Biochemist: The target is a YbhB/YbcL family Raf kinase inhibitor-like protein from an unclassified Rhizobium, possibly just one domain of it.

Target sequence: MPFLSSSAFANGGPIPKKHTRLGEKIAPALSWSGAPDNVKSFAIVIEDPDAPYGTFRHWGVYNIAPTNNGLQESSDTANGSGLRFSDNNFGNRRYDGPEPPRGHGVHHYHFTVAALDVPNLTVPASAAIEAMWEEAQNQMLAKSSLMGTFQQV

Starting minibinder, 68 residues: MSEYERGLAIARRIVEELRREIDLTSMYLASARWKVREDGKDLGRREMRRLMAAFSAGVEDVLREKAQ

A model of the two together, with the target as the first chain:
Amino acid sequence: MPFLSSSAFANGGPIPKKHTRLGEKIAPALSWSGAPDNVKSFAIVIEDPDAPYGTFRHWGVYNIAPTNNGLQESSDTANGSGLRFSDNNFGNRRYDGPEPPRGHGVHHYHFTVAALDVPNLTVPASAAIEAMWEEAQNQMLAKSSLMGTFQQV
Amino acid sequence: MSEYERGLAIARRIVEELRREIDLTSMYLASARWKVREDGKDLGRREMRRLMAAFSAGVEDVLREKAQ
């Protein structure tokens, strides 16, 4: 998985307000390439290590088909897609974008895609992202990361 | 001091930190709640429910005070 990207922002660049809780709250489009030939599914996590009380997880999605090389905007609301969503650190099974506290400086949002050696992760349907990602790491063939920034002054 | 009492003391300290925060966003509150849960993760189910209820009551007090 040498390359994860988004058409919405450059690696290390600002995440548009559209994709934050201050705007339209829309999950950004993601694209990836170079998955191992033997990939059987993908999983994604979005993490903010700069949150007040430790790493905050904004989105967790798994069981992405091995034929997929991306997710469209608002993919967290797509019915019938076969995707599974974990409980994020707000307690929702959806994308909840950046909302860093005013005056706390720039937060760094790490998007990670993992290629997995199983077609489906074995986790409870209500599993938190942390539990889902731990299991994904046990099955991981490769991963790639993309980082975006956001701040409220 | 029991594990429950230690968890409660941490939760109460976090409530006081929230009380002092000028811009208390939904993400800040969620981060604090997650931290209280993680610090208490070795508690049994009933004690965890007690801890989270005490934390939530503290947060409600803070929000009520800030709304005045």

Where is the site?

Structural biologist: Mostly on target loops, around Pro52, Tyr53, Phe90 and Glu99 to His104, with Phe56 on a strand. The binder presents its second helix, the preceding loop and part of its first helix. All structures and binding effects here are a model's predictions, not measurements.

Biochemist: The first candidate is T25Y. The binder's loop residue Thr25 rests against target Glu99. Is this a stronger or weaker binder than the starting design?

Structural biologist: Much weaker, by prediction. Tyr25 lies against target Pro101 instead, and contacts from binder Ile14 and Asp23 are lost. The bulky ring probably shifts the binder.

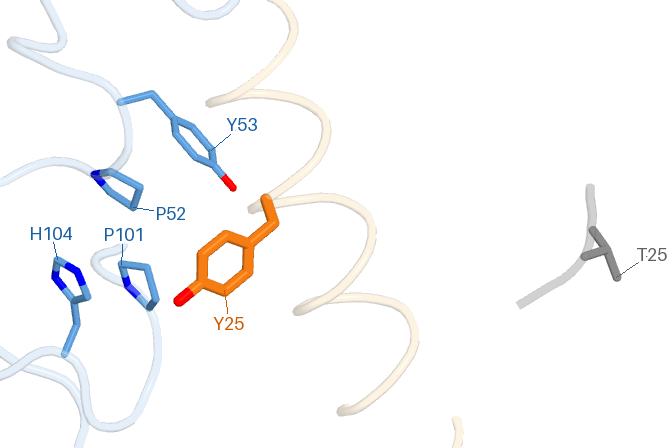
T25Y near target Pro101, with the old binder laid onto the new pose; old side chains are gray, new ones orange and target residues blue. Here and below, any dashes link polar atoms that lie close in one sampled model; the discussion ignores those that don't recur across predictions.

Biochemist: Binder Tyr28, in the second helix, touches target Pro52, Tyr53, Pro101 and His104, while Trp34 hydrogen-bonds to target Glu130. Suppose Y28W+W34N were present. Would binding be poorer?

Structural biologist: Yes, predicted binding is poorer. Trp28 keeps the same partners, while Asn34 bonds to the backbone of target Asn89 instead. Losing the Glu130 bond may matter, but either mutation could be responsible.

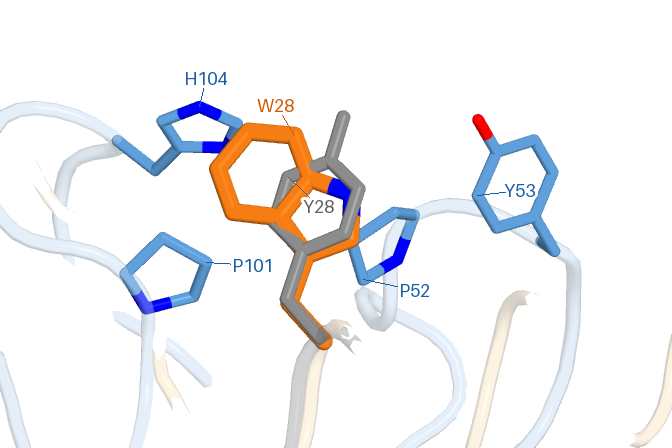
Y28W beside target Pro52, Tyr53, Pro101 and His104.

Biochemist: Y28A+S31A removes that tyrosine ring and changes binder Ser31, which touches target Phe56 and bonds to the Tyr53 backbone. Is it likely to be stickier?

Structural biologist: No, it is expected to be less sticky. Ala28 only grazes target Pro101, and Ala31 keeps Phe56 but cannot make the hydrogen bond. Losing the ring presumably leaves a gap.

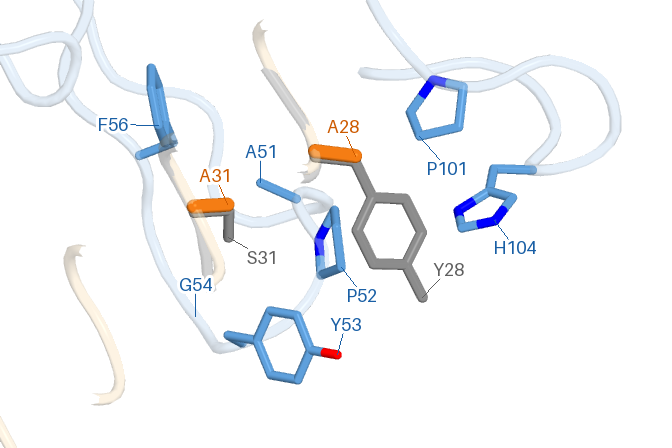
Y28A+S31A near target Pro52, Tyr53, Phe56 and Pro101.

Biochemist: And S31A alone, giving up that serine's hydroxyl: stronger or weaker?

Structural biologist: Neither, it is modelled about on par. Ala31 still meets target Phe56, and binder Trp34 picks up target Ala128. The hydrogen bond seems dispensable, which implicates Y28A in the previous loss.

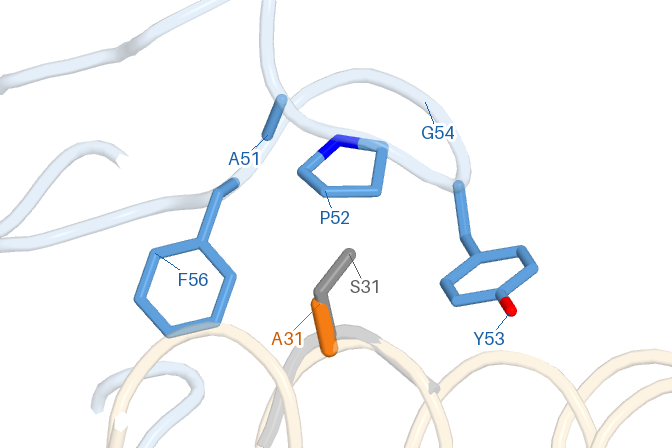
S31A beside target Tyr53 and Phe56.

Biochemist: Binder Ala30 sits against target Phe56 and Phe90. Would A30E make a poorer binder?

Structural biologist: Yes, poorer in the prediction. Glu30 touches the same rings, which probably compensate poorly for stripping water from a carboxylate.

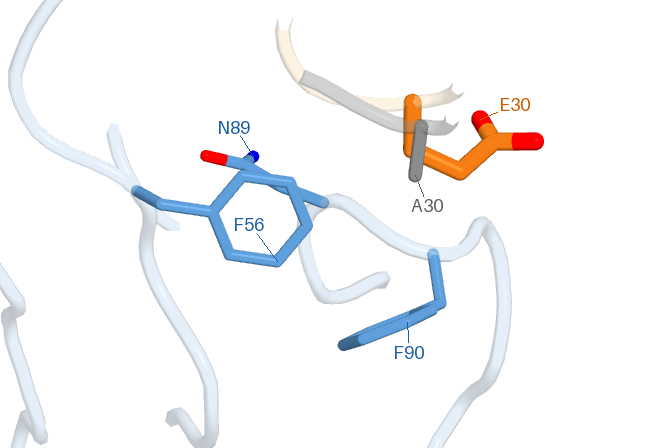
A30E beside target Phe56 and Phe90.

Biochemist: Binder Thr25 leans on target Glu99, and Ser26, starting the second helix, only brushes target Arg21, Phe90 and Glu99. Is T25N+S26E likely to be stickier?

Structural biologist: Yes, it is predicted stickier and becomes the running best. Asn25 bonds to the backbone of target Glu99 and Pro100. Glu26 forms a salt bridge with target Arg21, despite Glu99's like charge nearby. Either gain could outweigh the backbone bond that binder Met27 loses to Glu99.

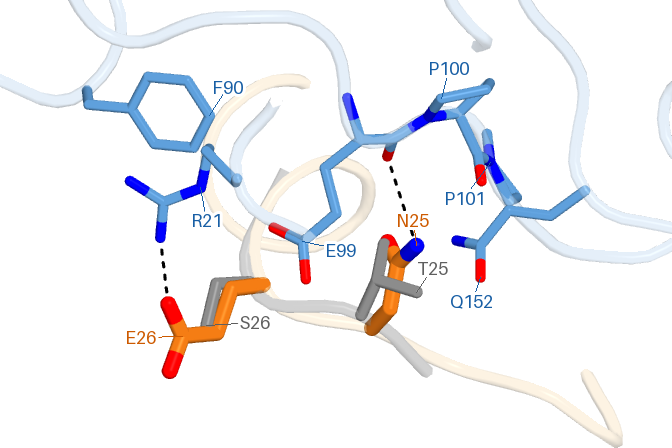
T25N+S26E near target Arg21, Glu99 and Pro100.

Biochemist: In the binder's first helix, Ile14 packs against target Tyr53 and Glu17 hydrogen-bonds to it. Is I14M+E17Y stronger or weaker than the running best?

Structural biologist: Far weaker, as computed. Met14 still reaches Tyr53, but Tyr17 hardly does, and binder Glu21 loses its bond to target His104. The missing polar links may contribute, though the mutations cannot be separated.

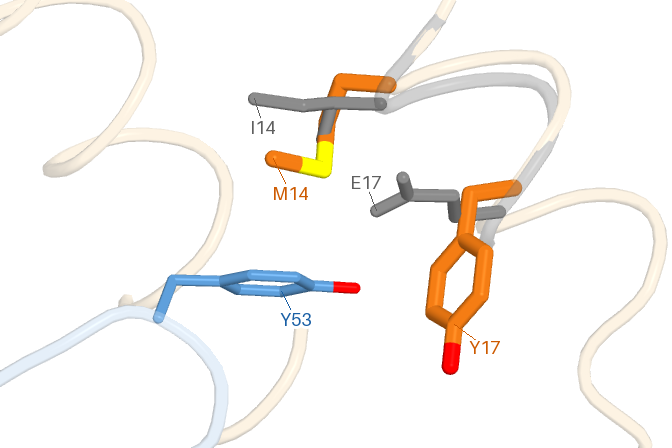
I14M+E17Y beside target Tyr53.

Biochemist: Suppose E17D+E21M were present, changing the binder glutamates bonded to target Tyr53 and His104. Would binding suffer?

Structural biologist: Yes, the model expects so. Asp17 seems too short to keep its bond, Met21 finds no stable partner, and binder Tyr28 slips off His104.

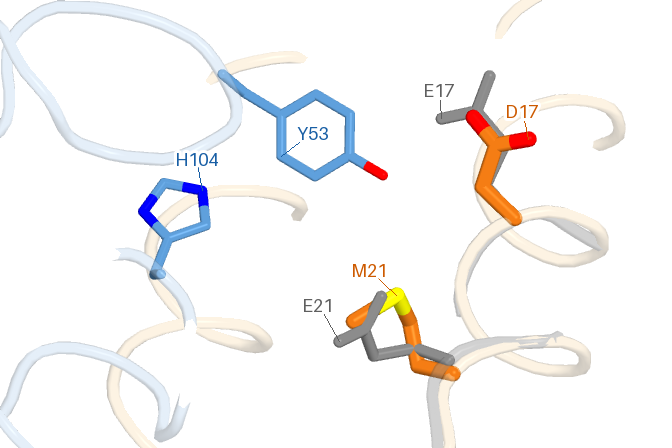
E17D+E21M near target Tyr53 and His104.

Biochemist: Binder Leu18, in the first helix, only skims target Tyr53. Is L18G likely to be stickier?

Structural biologist: No, far less sticky by prediction, and the model cannot place the binder confidently. So slight a contact does not explain that. Glycine may destabilize the helix or its packing within the binder.

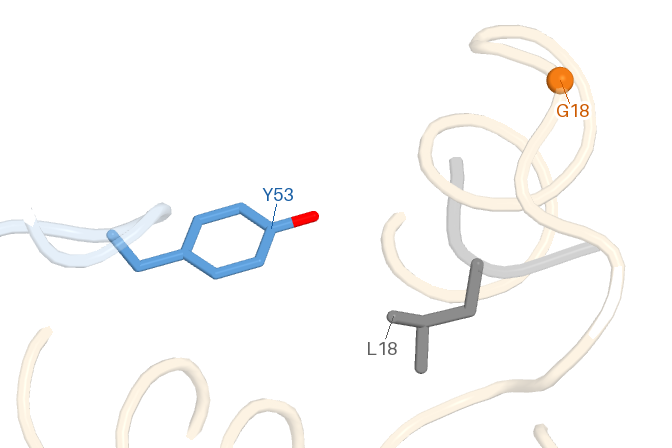
L18G near target Tyr53, with the variant laid onto the earlier design's pose.

Biochemist: E26D shortens the binder side chain paired with target Arg21. Stronger or weaker?

Structural biologist: Neither, predicted binding is about level. Asp26 keeps the salt bridge and stays near target Glu99, so either acid apparently serves.

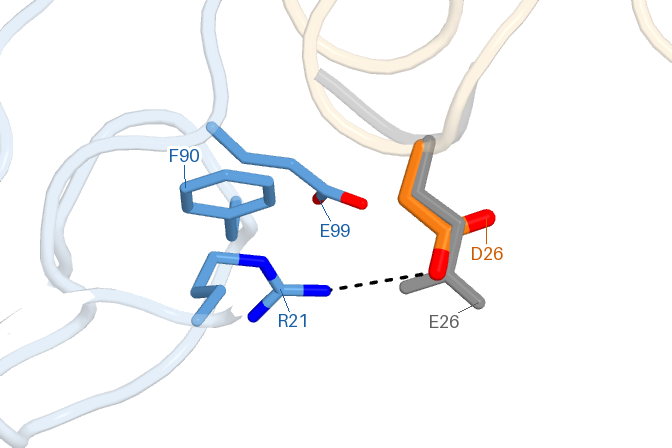
E26D near target Arg21, Phe90 and Glu99.

Biochemist: Binder Asn25 bonds to the backbone of target Glu99 and Pro100. Would N25S make a poorer binder?

Structural biologist: No, it is computed to be about as good. Ser25 simply rests on Glu99, while binder Met27 regains its backbone bond there, perhaps compensating. The running best keeps Asn25.

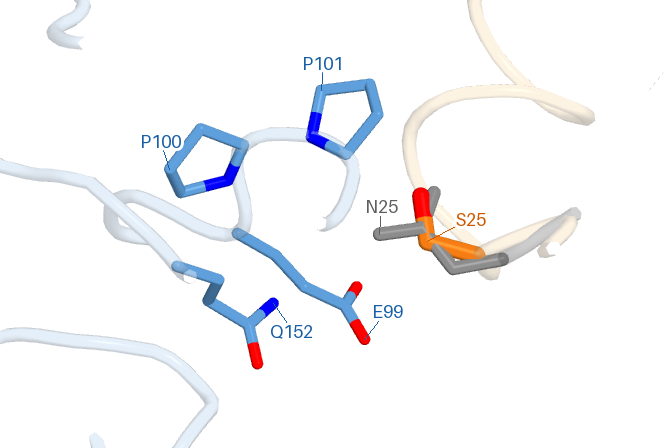
N25S near target Glu99 and Pro100.

Biochemist: Binder Ala32, in the second helix, touches target Tyr53. Is A32R likely to be stickier?

Structural biologist: No, it is predicted to be much less sticky, with no reliable binding pose. My inference is that arginine cannot fit where a methyl group meets the ring.

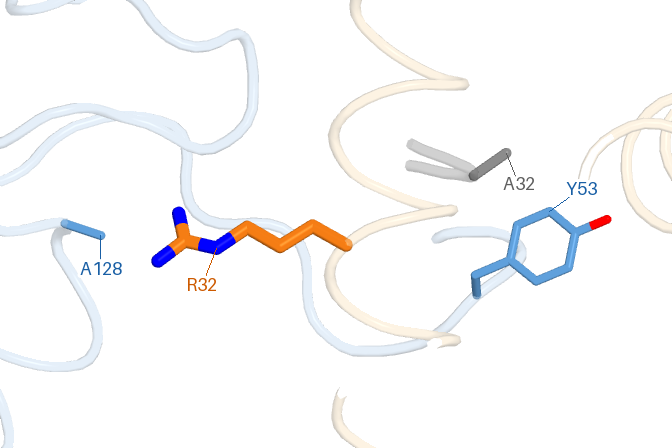
A32R near target Tyr53 and Ala128, with the variant laid onto the earlier design's pose.

Biochemist: One turn along, binder Lys35 also lies against target Tyr53. Is K35R stronger or weaker?

Structural biologist: Stronger in the model, so it becomes the running best. Arg35 keeps the packing and adds a hydrogen bond to the Tyr53 backbone, while binder Ser31 gains target Pro52. The guanidinium's reach plausibly explains the gain, although binder Met27 and Trp34 shed some packing.

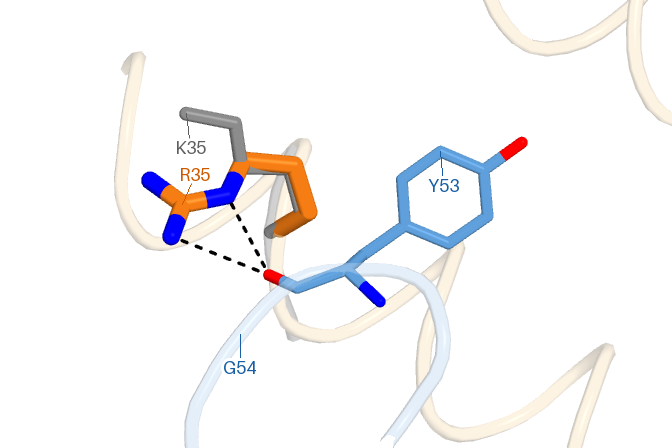
K35R beside target Tyr53 and Gly54.

Biochemist: The binder's loop residue Asp23 now hardly meets target Arg102. Would D23G make binding poorer?

Structural biologist: No, predicted binding is about as good as before. Gly23 only grazes target Pro101 and Arg102, so the aspartate was probably adding little.

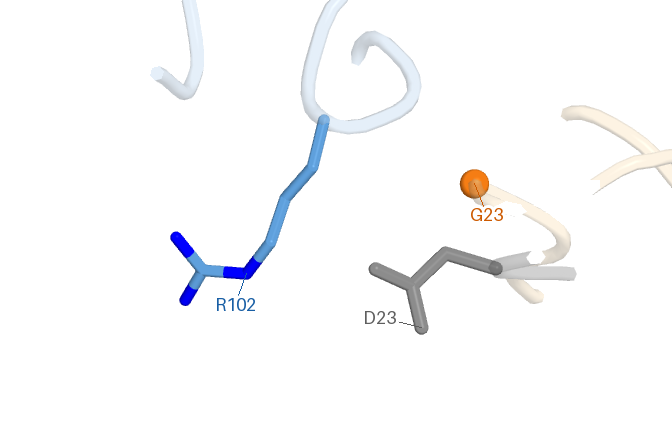
D23G near target Arg102.

Biochemist: Binder Met27 nestles among target Ala51, Pro52, Phe56, Phe90 and Glu99, with Tyr28 covering Pro52, Tyr53, Pro101 and His104. Is M27E+Y28A likely to be stickier?

Structural biologist: No, far less sticky, the model suggests. Glu27 bonds to the Glu99 backbone but brings its charge near target Asp48, and Ala28 scarcely touches anything. Repulsion in a greasy pocket probably compounds the loss of the ring.

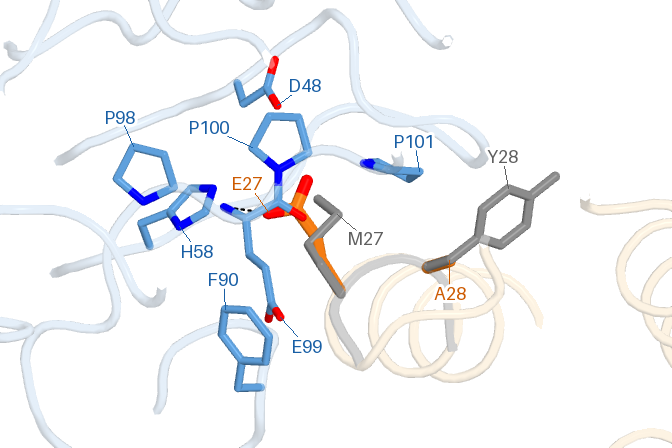
M27E+Y28A near target Asp48, Phe90, Glu99 and Pro101.

Biochemist: D23H+M27F changes that same methionine and the aspartate skimming target Arg102. Stronger or weaker?

Structural biologist: Predicted stronger, making it the running best. His23 packs against Arg102. Phe27 keeps methionine's partners, adds target His58, Pro100, Pro101 and His107, and bonds through its backbone to Glu99. A fuller pocket is the likely reason, though neither mutation is tested alone.

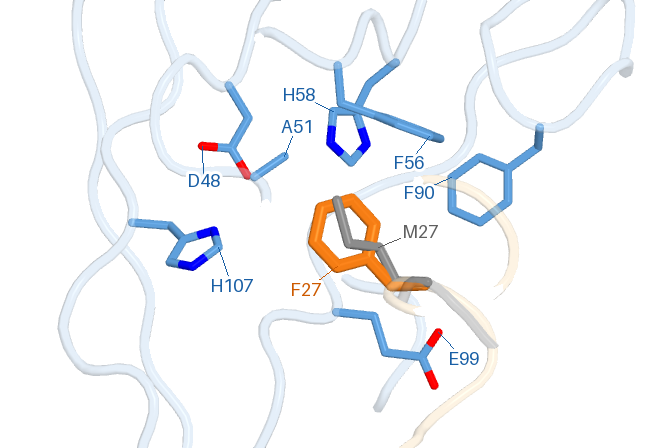
M27F among target Ala51, Phe56, His58, Phe90 and His107.

Biochemist: Binder Glu17 bonds to target Tyr53, while Trp34 touches target Gly54 and Asn89 and bonds to Glu130. Suppose E17M+W34Y were present. Would binding be poorer?

Structural biologist: Yes, poorer as modelled. Met17 trades the bond for packing, yet Tyr34 bonds to target Arg57 and Glu130, and binder Tyr28 gains a bond to Tyr53. The contacts do not clearly explain the decline.

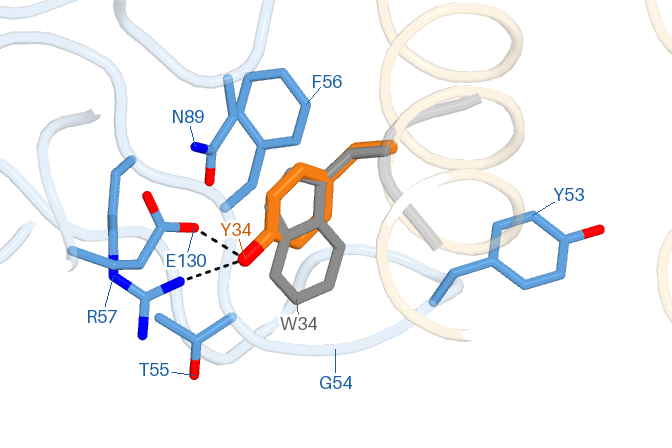
W34Y near target Arg57, Asn89 and Glu130.

Biochemist: Binder Glu26 now only brushes target Arg21, Phe90 and Glu99. Ser31 touches target Pro52 and Phe56 and bonds to the Tyr53 backbone. Is E26L+S31G likely to be stickier?

Structural biologist: No, it is expected to be far less sticky. Both new residues make only marginal contact, and binder Phe27 loses its backbone bond. Since alanine was tolerated at 31, glycine may cost packing or helix stability, but Leu26 could share the blame.

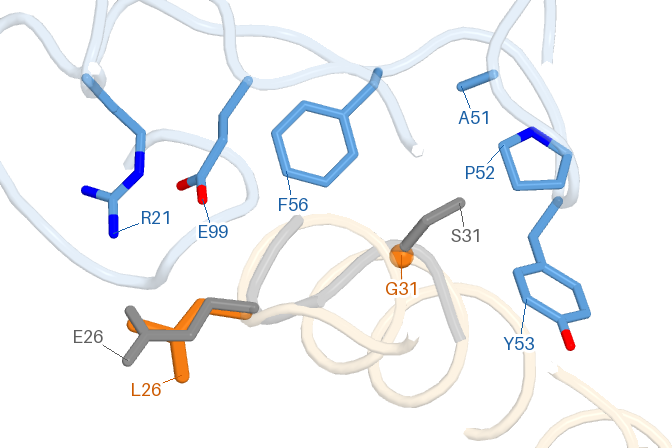
E26L+S31G near target Arg21, Pro52, Tyr53 and Phe56.

Biochemist: Which design is best overall?

Structural biologist: The one carrying D23H+T25N+S26E+M27F+K35R. It has a confidently modelled interface and is predicted to bind far better than the start.

Final sequence: MSEYERGLAIARRIVEELRREIHLNEFYLASARWRVREDGKDLGRREMRRLMAAFSAGVEDVLREKAQ

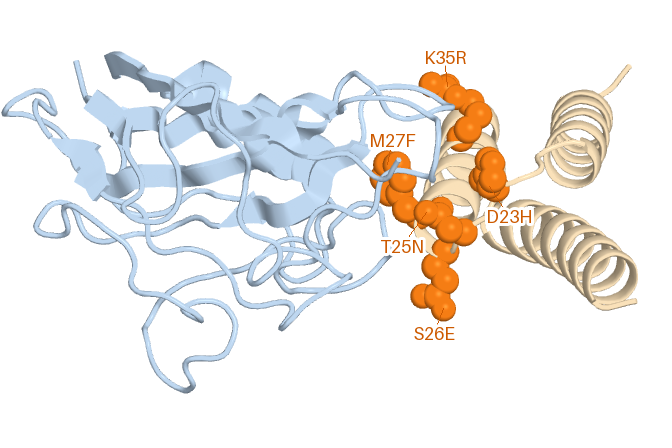
The final complex, with the target pale blue, the binder pale orange and side chains that differ from the start as orange spheres.

Biochemist: So what does this target want from a binder?

Structural biologist: The predictions favor a helix with aromatics at binder positions 27 and 28: phenylalanine in the pocket by target Phe56 and Phe90, and tyrosine across Pro52 and Pro101. They favor small residues at 30, 31 and 32, and arginine at 35 reaching the target's Tyr53 backbone. Around that core, they favor a small polar residue at 25, an acid at 26, and keeping Leu18, Trp34 and the glutamates at 17 and 21, though much of that evidence comes from paired mutations. Position 23 looks tolerant. They disfavor bulk at 25 or 32, negative charge at 27 or 30, losing the ring at 28, and glycine within the helices.